# Mutations of a minibinder against an acyl-ACP thioesterase family protein

The starting design was a 77-residue helical minibinder that lay across several strands and adjoining loops of its target, an acyl-ACP thioesterase family protein.

Starting binder: SELKREAEEFIERIRRKVEAGYDDEDIRFEILDFLLQMMGKAGVFDDEALRMLYKIMSVRVSIEEALEYIRRNFVDQ

Target: MTSASTPAPTPAAQRPAPRPRDDYAVFRPITTRWADNDVYGHVNNVVYYSWFDTAVNAHLIDQGVLDIHTGETIGLVIETQCNYFAPLAFPQTVEAGIRVARLGGSSVRYEVGLFAQGEPLSAAAGHFIHVYVDRATRRPVPVPTALREVLQALVMP

Predicted structure:
């Protein structure tokens, strides 16, 4: 039947921790907004996921490898996760550090760190996974060559 | 068939990586990526497949359970 082999995660990965800036390949500024703060005076956690999307997709657009209107291959998010270490609030300046942690045939794991300006450790860090699919059929397809080259430049050792 | 051969080779490769002590998250990403490609090639998008993708990503199935799903759907089919 089945033979269980490795059900448990590694012992050293119990608790995530703030990440240093050197963990990330590129940085993109995030403008905080009045409406980002919740009634308790801090950025609502839901906003962090929108920042992940914005930072990564804007980078790809700037690099000329994502055409949101006519591109035949699009990235769909299938997982997002974030850990919170320190609060962020409007009107702070926030910076998003981006890296590609894993680059598969059709899938990409982006890791993002959110830094208050001037702080050496991330206030939040997380990841999301894109699956690249055909726009019309939504079936997974290989990451296009030009996009793969841009993503490869974001891969960190 | 071609898909069957790909799946058999993939399962074997993953089992060798598990035995060699490769990182669990790296292995899960490889399984996720492979399953997505097979779904694309085979046109399989049923609820069971989608739930398996979710369980792999959220670590709600073991690596062996994920490989058994692949075997049932692409090798034993």
């Amino acid at each position: 039947m089945t033979s269980a082999s490795t059900p448990a995660p590694t012992p050293a990965a119990q608790r995530p921790a703030p990440r240093p800036r050197d963990d990330y390949a590129v940085f993109r500024p995030i403008t905080t907004r009045w409406a980002d703060n919740d009634v308790y005076g801090h950025v609502n956690n839901v906003v962090y996921y929108s920042w992940f999307d914005t930072a990564v997709n804007a980078h790809l657009i700037d690099q000329g490898v994502l055409d949101i209107h006519t591109g035949e291959t699009i990235g769909l998010v299938i997982e997002t996760q974030c850990n919170y270490f320190a609060p962020l609030a409007f009107p702070q300046t926030v910076e998003a550090g981006i890296r590609v942690a894993r680059l598969g045939g059709s899938s990409v794991r982006y890791e993002v760190g959110l830094f208050a300006q001037g702080e050496p450790l991330s206030a939040a860090a997380g990841h999301f996974i894109h699956v690249y699919v055909d726009r019309a059929t939504r079936r997974p397809v290989p990451v296009p060559t030009a996009l793969r080259e841009v993503l490869q430049a974001l891969v960190m050792p | 068939s071609e898909l069957k051969r790909e799946a058999e080779e993939f399962i074997e490769r993953i089992r060798r990586k598990v035995e060699a002590g490769y990182d669990d998250e790296d292995i899960r990403f490889e399984i996720l990526d492979f399953l997505l490609q097979m779904m694309g090639k085979a046109g399989v998008f049923d609820d069971e497949a989608l739930r398996m993708l979710y369980k792999i990503m959220s670590v709600r199935v073991s690596i062996e359970e994920a490989l058994e799903y692949i075997r049932r759907n692409f090798v034993d089919q």

Helix 2 supplied most of the interface. At one end, binder E25 and D26, with D23 in the preceding loop, formed salt bridges with target R102. In the middle, binder F29 and L32 rested on the strands, and D33 hydrogen-bonded to target G105, S106 and S107. Farther along, binder L36 and the loop residue F45 met target P140, while M57 on helix 3 lay against target I78 and E79.

All structures and binding effects described here were predicted, and none is an experimental finding. Each step was compared with the baseline, the best design up to that point. Mutated positions always belong to the binder.

## Step 1: L32H, L36R and S58Y

The mutations were L to H at position 32, L to R at position 36 and S to Y at position 58. L32 had contacted target I78 and I129, L36 had contacted target V131 and P140, and S58 had grazed target E79. In simulations of the complex, the variant bound far less favorably than the baseline and was set aside. No reliable pose emerged. Polar or charged groups may have suited these hydrophobic patches poorly, but the three effects were not separated.

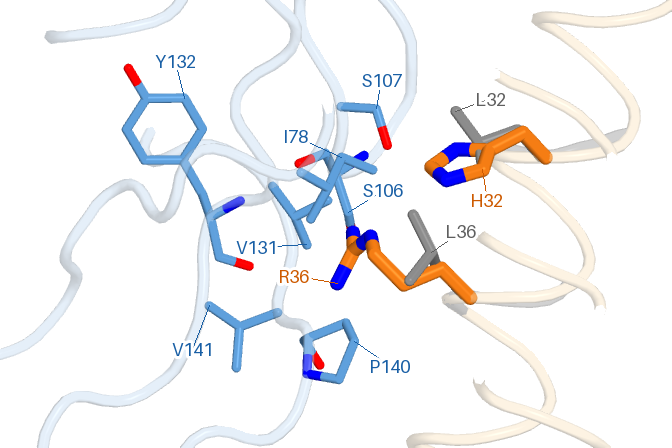
L36R and L32H overlaid on the baseline pose near target I78, V131 and P140, with old side chains in gray, new ones in orange and target residues in blue. Throughout, dashed lines are the polar contacts of just the one model drawn; the text counts only contacts that most of the models share.

## Step 2: D24E, L32F and A49G

This step combined D to E at position 24, L to F at position 32 and A to G at position 49. Only L32 had made steady contacts, with target I78 and I129. Predicted binding was essentially unchanged, and the baseline was retained. F32 lay against target I78, S107 and V131, while E24 and G49 stayed off the interface. Binder E25 gained a salt bridge with target R109 and binder M57 lost its packing, so gains and losses may have offset each other.

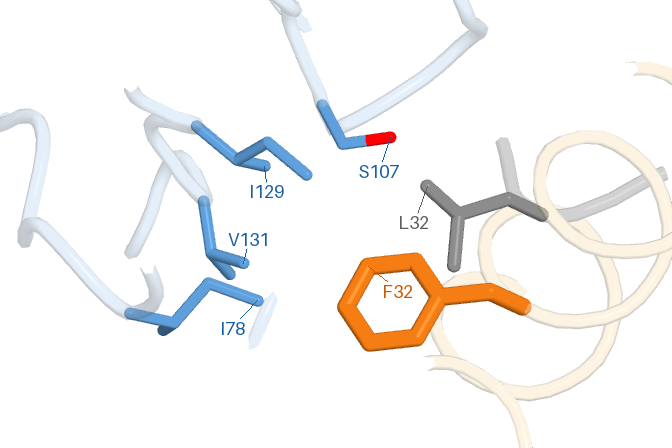
L32F beside target I78, S107, I129 and V131.

## Step 3: D24L

The single mutation was D to L at position 24, a helix 2 site with no lasting target contact. The target was predicted to find this variant a looser partner, and D24 stayed. The complex could not be modelled with confidence, and the contacts did not explain the loss. Aspartate often stabilizes the start of a helix, so an effect on the binder's own fold was possible.

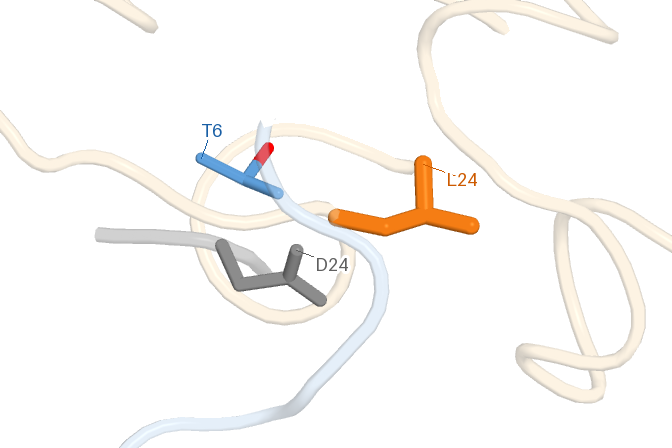
D24L overlaid on the baseline pose, with target T6.

## Step 4: F29M, M57K and I63Q

The mutations were F to M at position 29, M to K at position 57 and I to Q at position 63. F29 had covered target R102, L103, G104, S107 and V108, M57 had met target I78 and E79, and I63 on helix 4 had made no steady contact. So modified, the binder was computed to engage the target far less readily, and the variant was dropped. Its placement was uncertain. Loss of the broadly contacting aromatic ring was a plausible cause, though not isolated here.

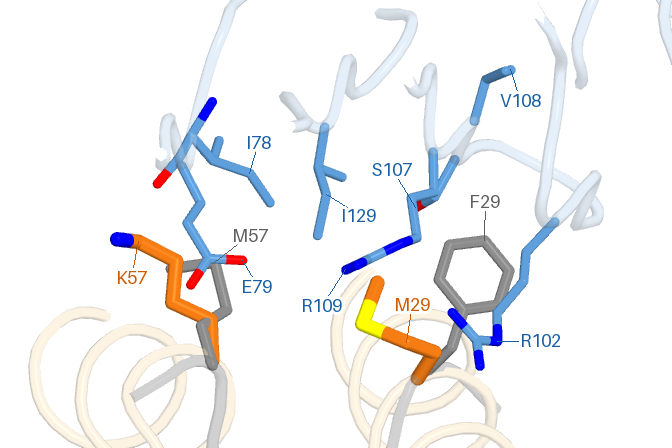
F29M and M57K overlaid on the baseline pose near target I78, E79, R102 and V108.

## Step 5: D23Q

The mutation D to Q at position 23 altered a loop residue that had formed a salt bridge with target R102. The computed verdict was about equal binding, so the baseline stood. Q23 made no steady contact. Elsewhere, binder Q37 met target G105, and binder L32 left target I78 and I129. The salt bridge appeared dispensable, perhaps because binder E25 and D26 paired with the same arginine.

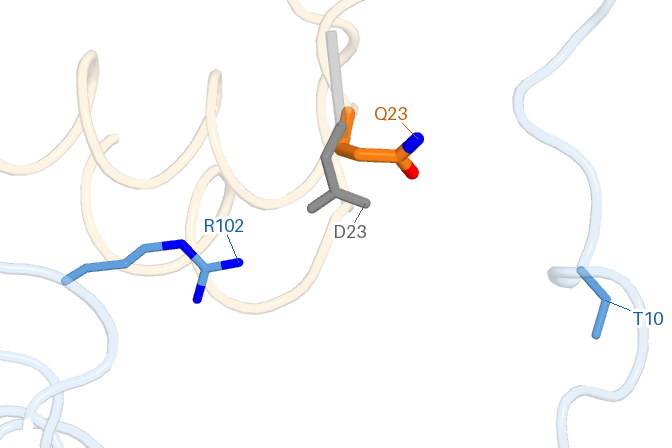
D23Q with target T10 and R102.

## Step 6: M57A

The mutation was M to A at position 57, where helix 3 had rested on target I78 and E79. The variant was expected to surpass the baseline in binding by a wide margin, and it became the new baseline. A57 kept contact with target E79, and the pose shifted. Binder E25 gained a salt bridge with target R109, binder L36 and F45 reached target S106 and V133 respectively, and binder L32 lost target I129. The shorter side chain probably let the helices seat more favorably on the strands.

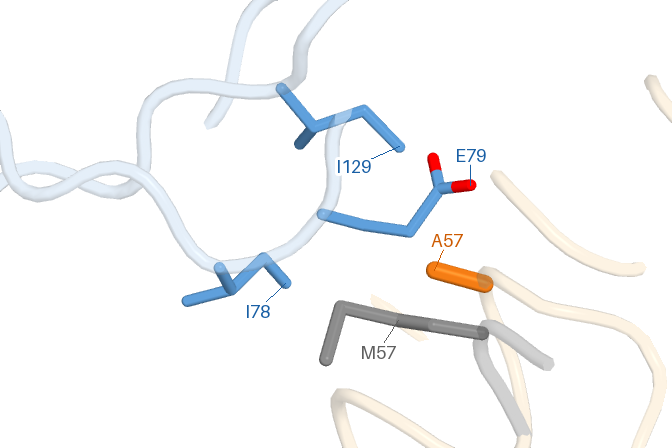
M57A beside target I78, E79 and I129.

## Step 7: Y54M, A57R and V59R

This step made Y to M at position 54, A to R at position 57 and V to R at position 59. Y54 and A57 had both touched target E79, whereas V59 had no steady partner. In simulations, the variant bound far less favorably than the baseline and was not kept. R57 hydrogen-bonded to the backbone of target I78, but M54 and R59 made no lasting contacts. The pose moved, and binder E25 lost its salt bridges with target R102 and R109. Restoring bulk at position 57 may have disturbed the seating, although the other mutations could have contributed.

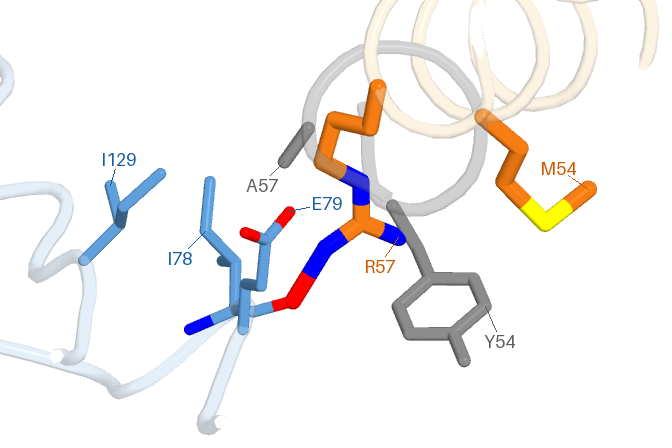
A57R and Y54M beside target I78, E79 and I129.

## Step 8: L32V, G40D and A57G

The mutations were L to V at position 32, G to D at position 40 and A to G at position 57. L32 had contacted target I78, G40 had brushed target R139 and P140, and A57 had met target E79. Predicted binding was greatly reduced, leaving the baseline in place. No dependable pose was obtained. Valine and glycine favor helices less than leucine and alanine do, which might have weakened both interface helices.

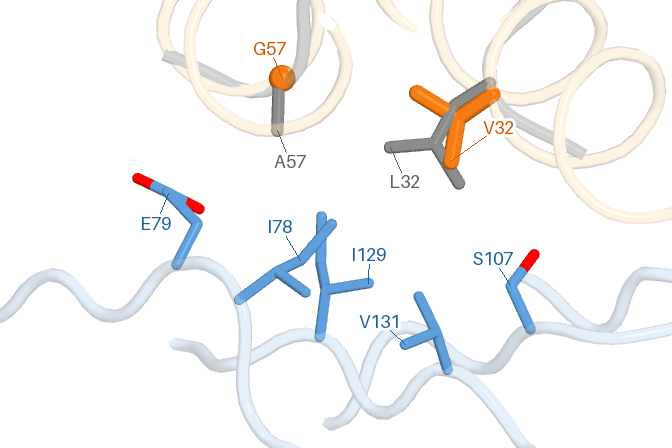
L32V and A57G overlaid on the baseline pose near target I78, E79 and I129.

## Step 9: F29M

Here F to M at position 29 was made alone. The ring had lain against target R102 to G104 and S107 to R109. The target was predicted to find this binder a much looser partner, so F29 was retained. M29 touched target R102, R109 and I129 in a shifted pose. Binder D23 and E25 lost their salt bridges with target R102, and E25 approached the like charge of target E111. The flat, rigid ring seemed to position helix 2 in a way that flexible methionine could not.

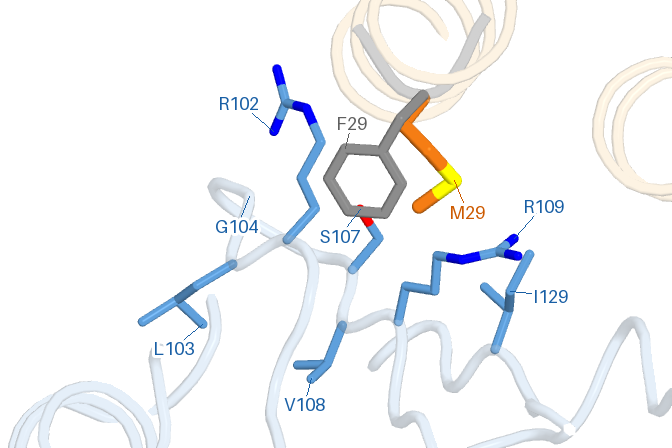
F29M among target R102, L103, G104, S107, V108 and R109.

## Step 10: D24E

The mutation D to E at position 24 lengthened a side chain that had no steady target contact. With it, the modelled binder engaged the target about as before, and the baseline was unchanged. E24 also stayed clear of the interface. Together with step 3, this suggested that the site tolerated an acidic residue better than a hydrophobic one.

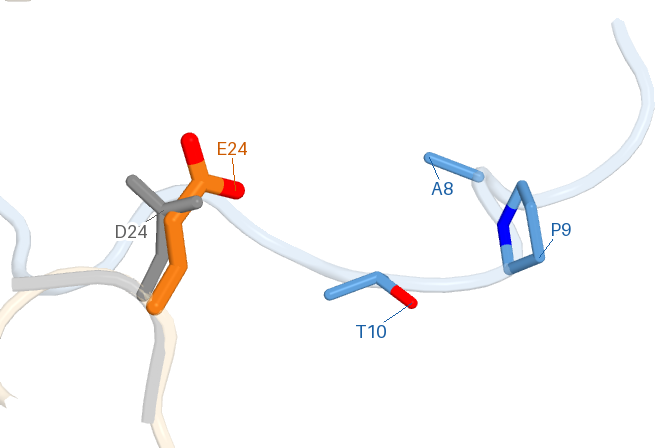
D24E with target A8, P9 and T10.

## Step 11: D26K, R28I and D33H

Helix 2 received D to K at position 26, R to I at position 28 and D to H at position 33. D26 had paired with target R102, and R28 had no steady contact. D33 had touched target G104 and hydrogen-bonded to the backbone of target G105, S106 and S107 and to the S107 side chain. The computed verdict was sharply reduced binding, and the variant was discarded. It had no trustworthy pose. Likely causes included a positive charge facing target R102 and removal of the carboxylate that held the loop.

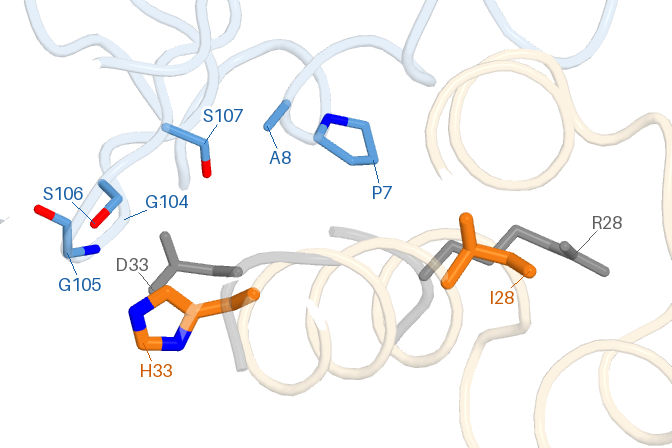
D33H and R28I with target P7, A8 and G104 to S107.

## Step 12: D33L, Q37D and L53Y

The mutations were D to L at position 33, Q to D at position 37 and L to Y at position 53. D33 had hydrogen-bonded to target G105 to S107, while Q37 and L53 had lightly touched target S106 and I78 respectively. The variant was expected to fall far short of the baseline in binding and was not carried forward. Its position on the target was unresolved. A leucine side chain cannot accept hydrogen bonds, which again pointed to D33, although that residue was never changed alone.

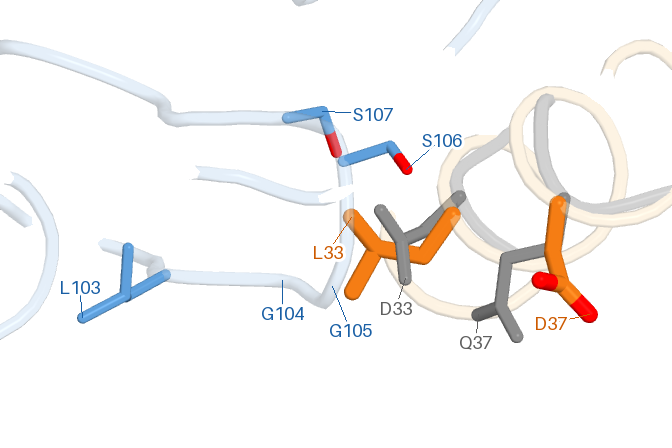
D33L and Q37D overlaid on the baseline pose beside target L103 to S107.

## Step 13: L32Q

The mutation was L to Q at position 32, where leucine had rested on target I78. In simulations of the complex, the variant bound far less favorably, and the baseline was kept. Q32 hydrogen-bonded to target S107, binder Y54 and A57 gained contact with target I78, and binder F45 lost target V133. The new hydrogen bond apparently did not repay the cost of placing an amide on a largely hydrophobic surface.

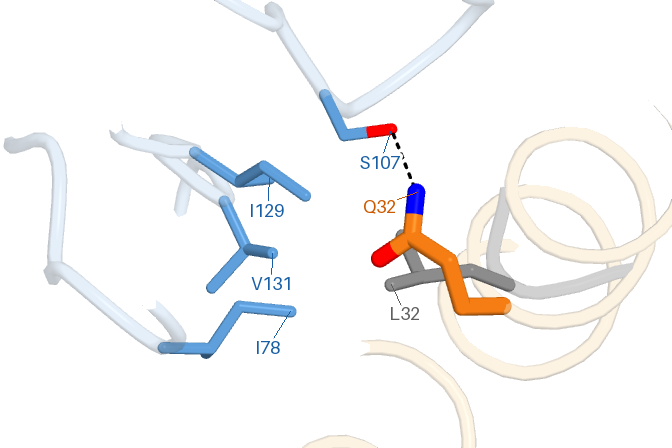
L32Q beside target I78, S107, I129 and V131.

## Step 14: L36A

The mutation L to A at position 36 shortened a helix 2 residue that had contacted target S106, V131 and P140. Predicted binding improved, and this variant became the baseline. A36 still met target V131 and P140. Binder D33, Q37 and F45 gained packing against target S107, G105 and L76 respectively, while binder L32 lost target I78 and F45 lost target V133. Less bulk may have allowed helix 2 to settle closer to the target loop around G105.

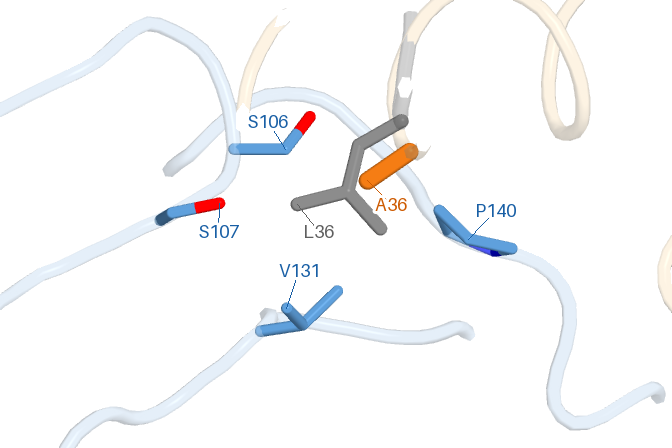
L36A beside target S106, S107, V131 and P140.

## Step 15: F29L, G43R and Y54F

This step combined F to L at position 29, G to R at position 43 and Y to F at position 54. F29 had occupied its broad site between target R102 and R109, G43 had skimmed target R139, and Y54 had contacted target I78. The resulting binder was computed to engage the target much less readily and was set aside. L29 reached only target R102, which lost its salt bridges with binder D23, E25 and D26. R43 lay against the like-charged target R139, while F54 kept target I78. Both the missing ring and charge repulsion could have contributed.

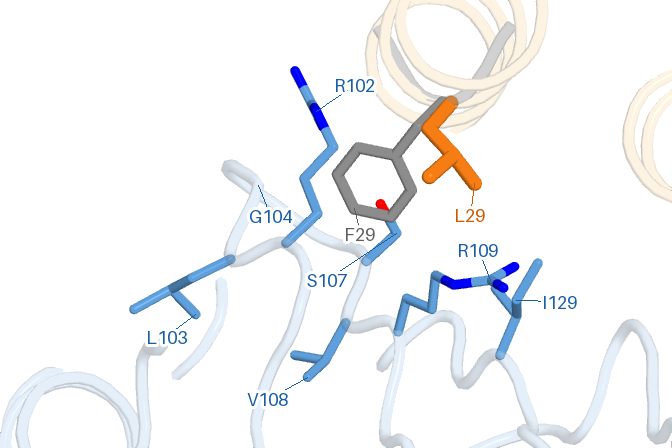
F29L among target R102, L103, G104, S107, V108 and R109.

## Step 16: E25D, G40L and L50I

The mutations were E to D at position 25, G to L at position 40 and L to I at position 50. E25 had bridged target R102 and R109, G40 had grazed target P140, and L50 had brushed target L76 and I78. The computed verdict was greatly reduced binding, so the baseline stood. D25 scarcely reached target R102, and I50 made no steady contact. L40 lay on target P140, V141 and P142, but binder A36, F45 and L53 lost target V131, L76 and I78 respectively. Bulk at position 40 may have propped the binder off the strands, adding to the loss of salt bridges.

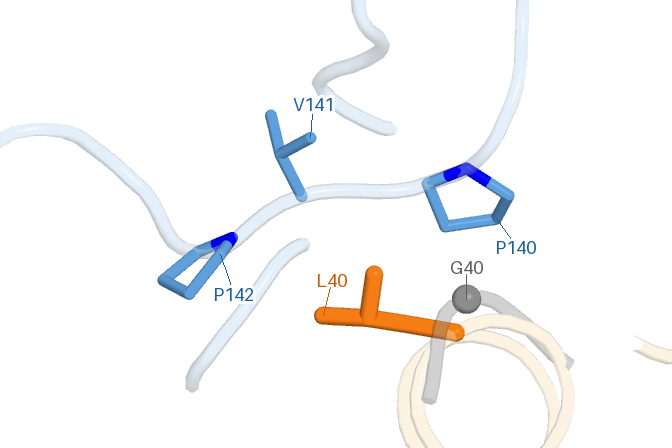
G40L beside target P140, V141 and P142.

## Step 17: E25A, L32F and Y54K

This step made E to A at position 25, L to F at position 32 and Y to K at position 54. E25 had paired with target R102 and R109, L32 had only skimmed target I78, S107, I129 and V131, and Y54 had rested on target I78. The variant was expected to surpass the baseline in binding, and all three mutations were carried forward. F32 packed against the residues that leucine had skimmed, K54 kept target I78, and binder L50 joined it there. A25 made only glancing contact with target R102. Fuller hydrophobic packing may have outweighed the lost salt bridges, but F32 could not be credited alone, and the combination containing it in step 2 had been neutral.

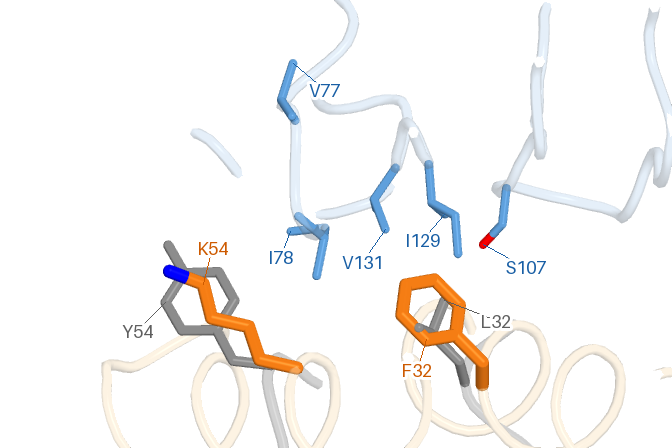
L32F and Y54K beside target V77, I78, S107, I129 and V131.

## Step 18: D23S, F32L and M39F

The mutations were D to S at position 23, F to L at position 32 and M to F at position 39. D23 had grazed target R102, F32 had covered target I78, S107, I129 and V131, and M39 had no steady contact. The target was predicted to find this variant a tighter partner, and it became the baseline. S23 stayed off the interface, L32 contacted target I129, and F39 lay on target P140. Binder F29, F45 and L53 gained target R109, R139 and I78 respectively, while binder L50 lost I78. Aromatic rings pack well against proline, so F39 was a plausible contributor, though it was not tested alone.

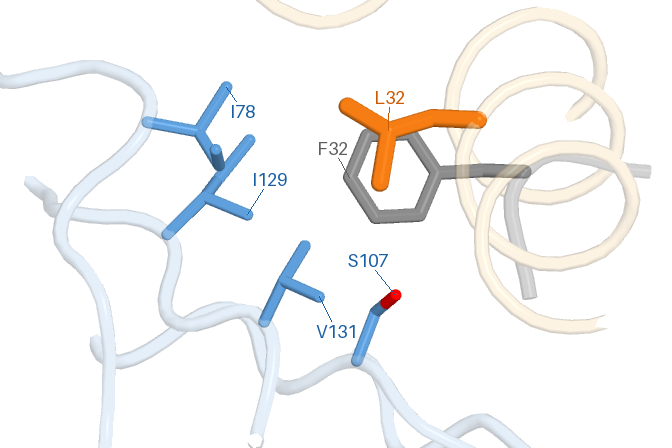
F32L beside target I78, S107, I129 and V131.

## The final design

The variant from step 18 was the best overall, with a confidently modelled interface and predicted binding far better than that of the start. It carried D23S, E25A, L36A, M39F, Y54K and M57A.

Final binder: SELKREAEEFIERIRRKVEAGYSDADIRFEILDFLAQMFGKAGVFDDEALRMLKKIASVRVSIEEALEYIRRNFVDQ

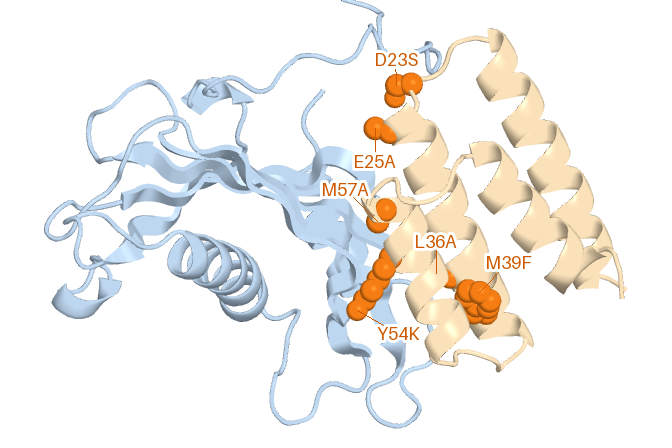
The whole final complex, with the target in pale blue, the binder in pale orange and side chains that differ from the start as orange spheres.

## What the predictions favored

The predictions favored a binder anchored through helix 2, with an aromatic ring at position 29 between target R102 and R109, an aspartate at 33 hydrogen-bonding to target G105 to S107, and an acidic residue at 26 paired with target R102. Of these, only position 29 was tested alone. The acids at binder positions 23 and 25 were replaceable.

Around that anchor, the preferred designs had leucine or phenylalanine at position 32, facing the hydrophobic strands, and alanine at 36 and 57, where each replacement of a larger residue improved predicted binding on its own. Binder F39 and F45 against target P140, and binder L53 and K54 against target I78, completed the packing.

The clearest things to avoid were loss of the ring at position 29 and a polar residue at 32, followed by leucine at 24. Replacement of D33, long basic residues at 36 or 57, larger residues at 40, and positive charges facing target R102 or R139 also appeared unfavorable, although that evidence came only from combined mutations.